Substitutions in a minibinder against a bacterial Zn-ribbon-containing protein

Target sequence: MKTLGSFINKKTLSRGVVIDQQSVFYVFQIVIKDEYGRQGLENIVPISFRDRKIFLKTGSSFWENEILLKRKQIVAKINKEIGGEEIMDVVISQ

Starting minibinder: DQERAADELLEREGPALIARARREMGEDLEVDDEELREDLQEALRVAMSFHIRRQGPEIDPRARAQIAAIALRLLKLEIRARRRAQ

The predicted pose of the binder on its target:
Amino acid sequence: MKTLGSFINKKTLSRGVVIDQQSVFYVFQIVIKDEYGRQGLENIVPISFRDRKIFLKTGSSFWENEILLKRKQIVAKINKEIGGEEIMDVVISQ
Amino acid sequence: DQERAADELLEREGPALIARARREMGEDLEVDDEELREDLQEALRVAMSFHIRRQGPEIDPRARAQIAAIALRLLKLEIRARRRAQ
Repeated sequence: MKTLGSFINKKTLSRGVVIDQQSVFYVFQIVIKDEYGRQGLENIVPISFRDRKIFLKTGSSFWENEILLKRKQIVAKINKEIGGEEIMDVVISQ
Repeated sequence: DQERAADELLEREGPALIARARREMGEDLEVDDEELREDLQEALRVAMSFHIRRQGPEIDPRARAQIAAIALRLLKLEIRARRRAQ
């Protein structure tokens, strides 16, 4: 993630601030690691953040089903760790 | 400005926050202080980013305390998550 993962410039802070994807991914990855360990981290990969949704890719149908089963819990934990209602959903992409 | 504010908070509060994290998580952490400082720097940047989005860019003493508290919680979660991944 070349441009957004390495540096967030002042434009994102001044007007029309959008929640930066790097910060959202940071919290997402910690939550997944805490919940599922290394296997979860390797098999549940965030690919984009838009419209207050985290789009992610899974390594198998097992992990797809796990995410679908726990969607609301995962969203709630991320928002709790952020301290606000910033994330609406997680969505599995192809 | 935002990055500068986070860096200033790291300089001011960082050693105390790291010491608090070690005290609360136990002395058997396999992470050295340099790695914890890097983790805390990122946690502060993230906490600052979300605070500013919700409450605006003004970083007064109350905001600093709130941001530090969020950053400490994120740091402790990272330490716990890392242990479980090992």

All structures and binding effects described here are computed predictions, not experimental measurements.

Round 1. The binder receives A43F and R54F. A43 grazes target Y26, while R54 pairs with target E86 and hydrogen-bonds to the backbone of G83. By the model, the variant is far less likely to bind than its parent, the starting design. No reliable pose emerges. Phenylalanine cannot make arginine's polar contacts and may be too bulky at 43, but the two effects are not separated.

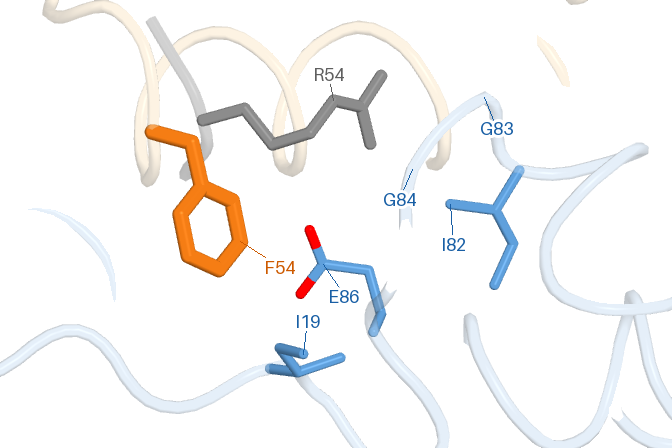
R54F overlaid on the parent's pose near target I19, G83 and E86, with the old side chain gray, the new one orange and target residues blue. The close-ups each come from a single predicted structure, whose polar contacts are dashed; the text counts only contacts that most of the models share.

Round 2. E42D shortens a binder side chain resting on target Y26, and L74H replaces one that skims target Y26, V27, I30 and E81. Predicted binding becomes much less likely, and the complex is poorly defined. Aspartate may fall short of the ring, or histidine may be too polar for its largely hydrophobic surroundings.

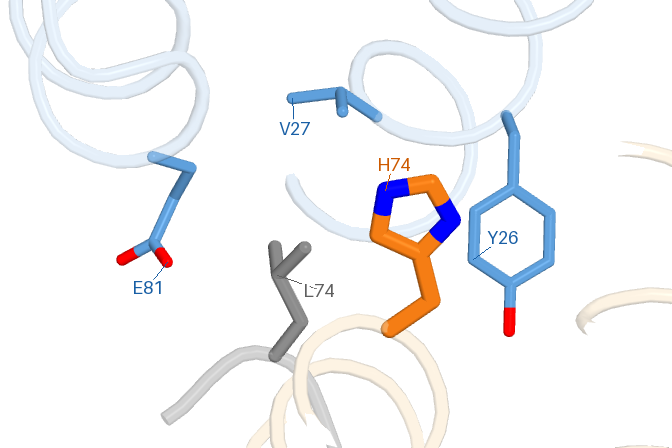
L74H with target Y26, V27 and E81.

Round 3. L77Y and A81Y alter the binder's third helix, where L77 lies against target I30, D34 and E81, and A81 against target K33 and D34. The modelled chance of binding drops sharply. The binder cannot be placed with confidence, perhaps because two large rings crowd the target helix.

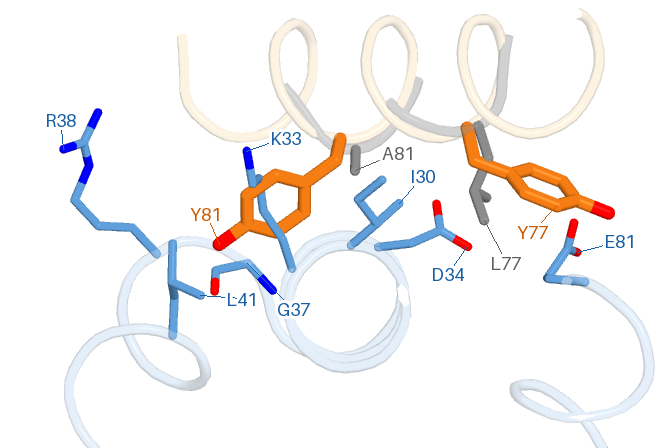
L77Y and A81Y overlaid on the parent's pose near target I30, K33 and D34.

Round 4. E78A trims a binder glutamate that packs against target I30 and forms a salt bridge with K33. The model rates this variant more likely to bind, and it becomes the parent. A78 only brushes target Y26 and I30. Among other shifts, binder R80 now packs against target D34, and binder R84 trades its D34 salt bridge for a hydrogen bond to the target E35 backbone. Removing a charge beside hydrophobic I30 may outweigh the lost ion pair.

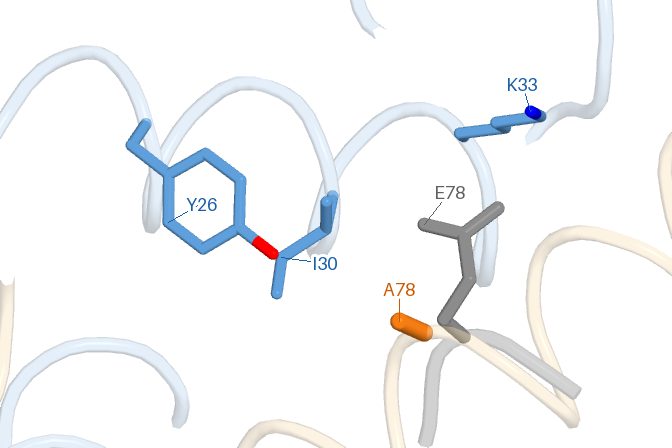
E78A with target Y26, I30 and K33.

Round 5. V46F and A81P change binder residues that sit against target S23 and Y26, and K33 and D34, respectively. Binding is far less likely by the model, which settles on no clear pose. Phenylalanine may overfill the valine's space, and proline tends to distort helices; either could be responsible.

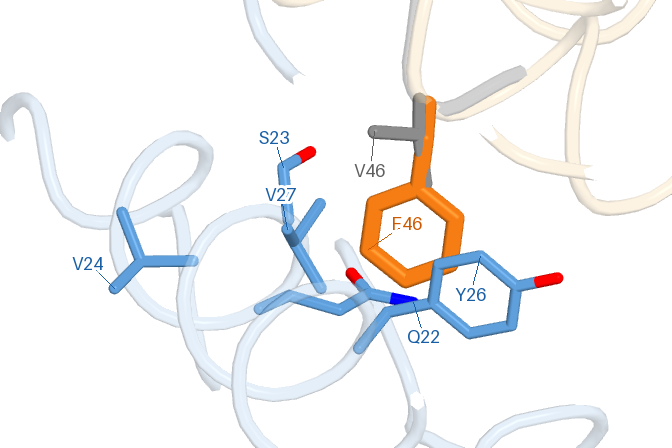
V46F overlaid on the parent's pose near target S23, Y26 and V27.

Round 6. R84L replaces a binder arginine that lies on target D34 and hydrogen-bonds to the E35 backbone. This substitution alone greatly lowers the predicted likelihood of binding and leaves the pose uncertain. The acidic end of this target helix appears to need a long, positive hydrogen-bond donor.

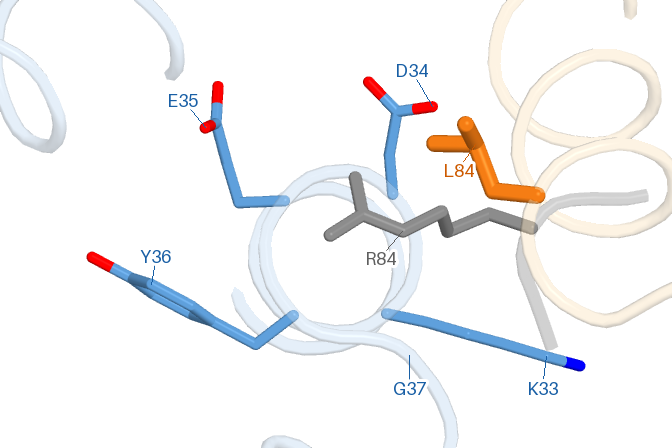
R84L overlaid on the parent's pose near target D34, E35 and Y36.

Round 7. The binder takes E3A, at a position without persistent target contact, and A81R, next to target K33 and D34. The variant is computed to be much less likely to bind, with no dependable placement. A bulky cation beside target K33 is the more plausible cause, although it is not tested alone.

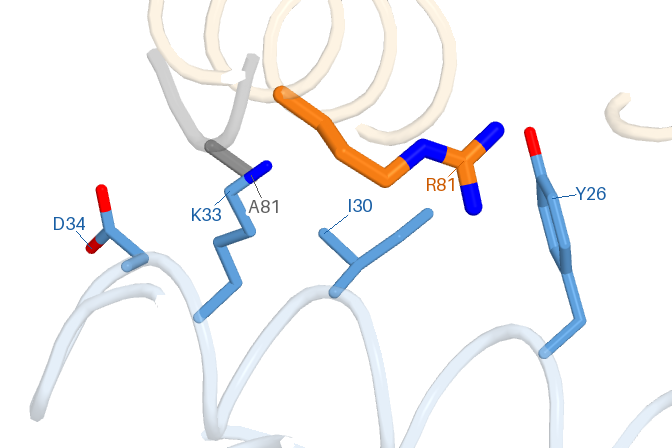
A81R with target I30, K33 and D34.

Round 8. L74W and R84G are combined. In the parent, binder L74 packs against target V27 and E81, and binder R84 engages target D34 and E35. The predicted prospect of binding falls steeply. The binder adopts another pose, with W74 against target L4 and hydrogen-bonded to S23, and G84 making no lasting contact. Tryptophan may not fit the original site, and losing the arginine probably contributes, as in round 6.

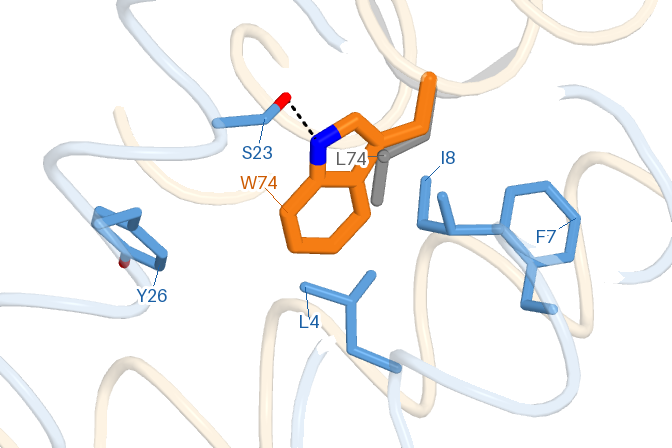
L74W near target L4, F7 and S23, with the parent binder overlaid on the new pose.

Round 9. E42M and R53S alter the binder's second helix. E42 rests on target Y26, and R53 forms salt bridges with target D20 and E86. By the model, the pair makes binding more likely, and both are carried forward alongside E78A. M42 keeps the Y26 contact, S53 meets target I19, and binder F50 gains packing against target I19 and V27. Methionine may suit the aromatic ring, and serine may leave F50 room to settle, but neither can be credited alone.

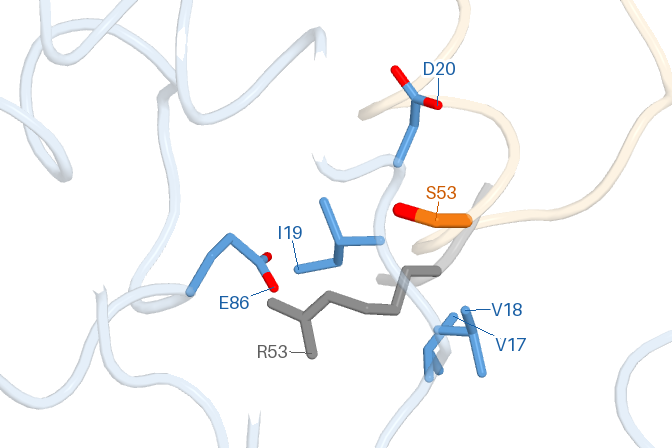
R53S with target I19, D20 and E86.

Round 10. R54L removes the binder arginine that pairs with target E86 and hydrogen-bonds to the G83 backbone. The model finds the variant far less likely to bind. Leucine still touches target E86 but makes neither polar interaction. Together with round 1, this suggests that hydrophobic contact cannot replace them.

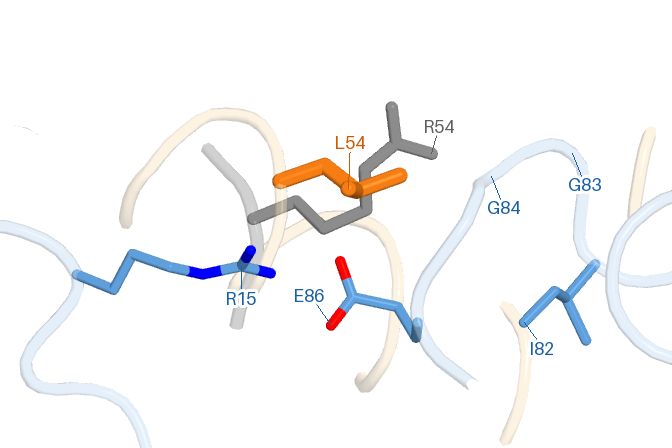
R54L with target G83, G84 and E86.

Round 11. R73L replaces a binder arginine that hydrogen-bonds to the backbone of target K80 and lies along E81. Binding becomes much less likely in the prediction, and no convincing pose is found. Leucine probably lacks the reach and polar tip that this helix end requires.

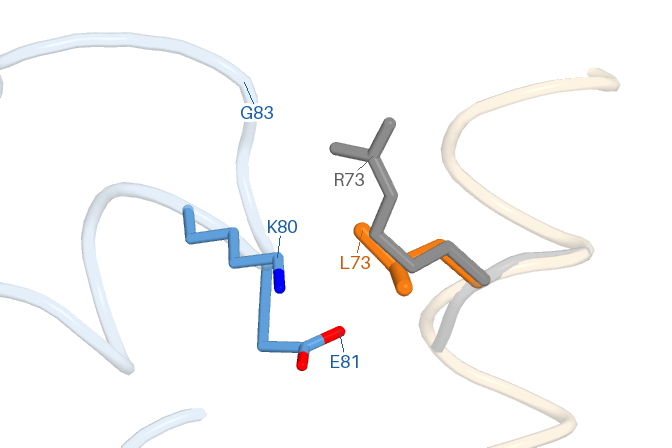
R73L overlaid on the parent's pose near target K80, E81 and G83.

Round 12. The substitutions are A43P, at a binder position just touching target Y26, and A68K, at one with no regular target contact. The modelled likelihood of binding is essentially unchanged, so the parent stays. P43 packs against target Y26, and K68 remains off the interface. Binder R73 gains a salt bridge with target E81 while binder R80 loses packing on target D34, changes that may offset each other.

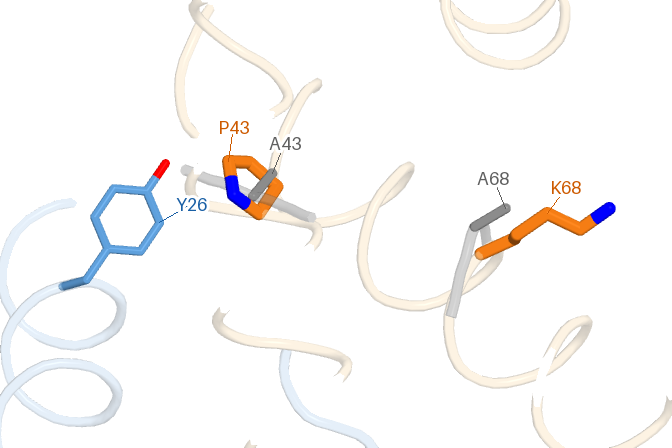
A43P and A68K, with target Y26.

Round 13. F50Y adds a hydroxyl to the binder ring that contacts target I19, S23, V27 and I82. The variant is about as likely to bind by the model and is not retained. Y50 keeps target I82 but otherwise shifts to G83, G84 and E86, hydrogen-bonding to the G83 backbone. The new polar contact may merely compensate for lost hydrophobic packing.

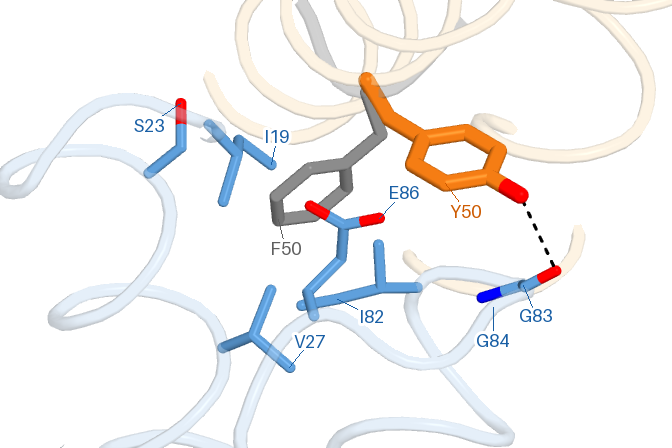
F50Y with target I19, V27, I82 and G83.

Round 14. S49H enlarges a binder residue in slight contact with target D20 and S23. Predicted binding is neither clearly more nor less likely, and the parent is kept. H49 packs against target I19, D20 and S23 and hydrogen-bonds to the D20 backbone. Binder F50 loses target V27, possibly cancelling the gain.

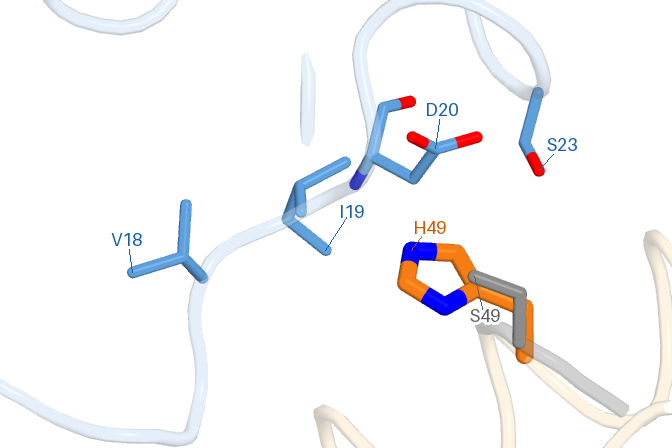
S49H with target I19, D20 and S23.

Round 15. S49N and R82D change binder residues that lightly touch target D20 and S23, and target K33, respectively. The computed chance of binding stays about level, and neither is adopted. N49 hydrogen-bonds to target S23 and the backbones of V18 and D20, while D82 pairs with target K33. The contacts do not explain why these additions bring no benefit.

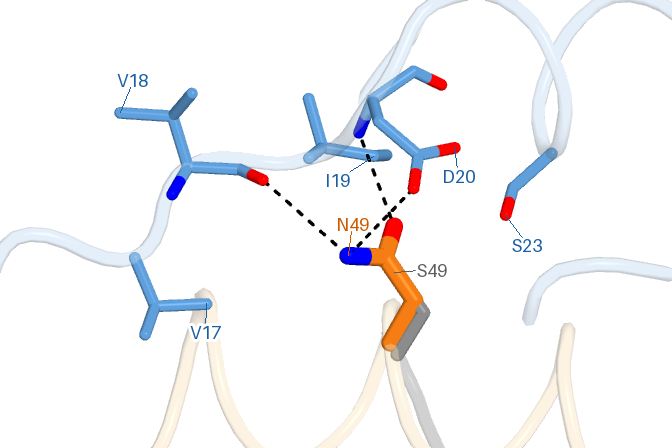
S49N with target V18, D20 and S23.

Round 16. R73F puts a ring in place of the binder arginine that contacts target K80 and E81. By the model, the variant is far less likely to bind, and its pose is unresolved. Since leucine fares similarly, the missing charge and hydrogen bond probably matter more than size.

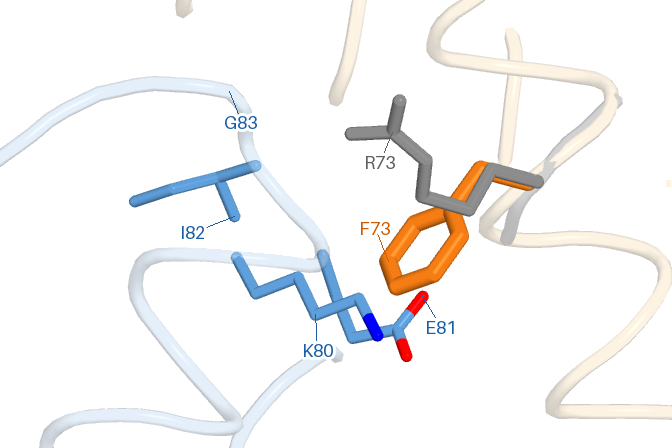
R73F overlaid on the parent's pose near target K80, E81 and I82.

The best design is the round 9 variant, carrying E42M, R53S and E78A. It is predicted to be far more likely to bind than the starting design, with a confidently modelled interface.

Final minibinder: DQERAADELLEREGPALIARARREMGEDLEVDDEELREDLQMALRVAMSFHISRQGPEIDPRARAQIAAIALRLLKLAIRARRRAQ

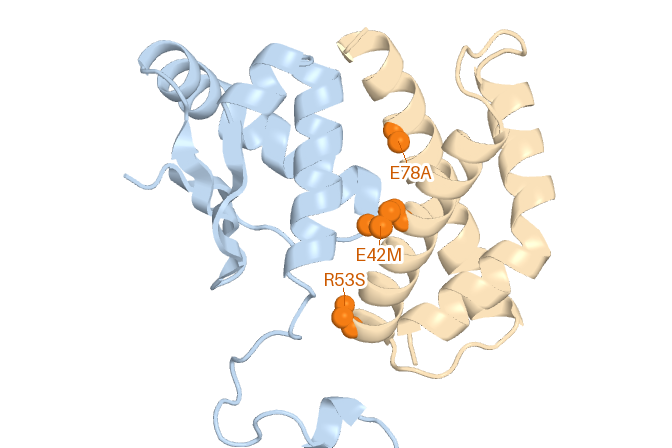
The final complex, with the target pale blue, the binder pale orange and side chains that differ from the start as orange spheres.

The predictions favor a hydrophobic core bordered by arginines. Binder M42, V46, F50, L74 and L77 cover target I19, Y26, V27, I30 and I82, and small residues suit binder positions 78 and 81, with serine accepted at 53. Arginine is preferred at binder 54 for target G83 and E86, at 73 for target K80 and E81, and at 84 for target D34 and E35. The model disfavors nonpolar replacements for these three arginines, and glutamate at 78. Bulkier residues at binder 46, 74, 77 and 81 also appear best avoided, although each is tested only alongside a second substitution. Extra polar contacts from binder 49, 50 and 82 are tolerated but bring no predicted gain.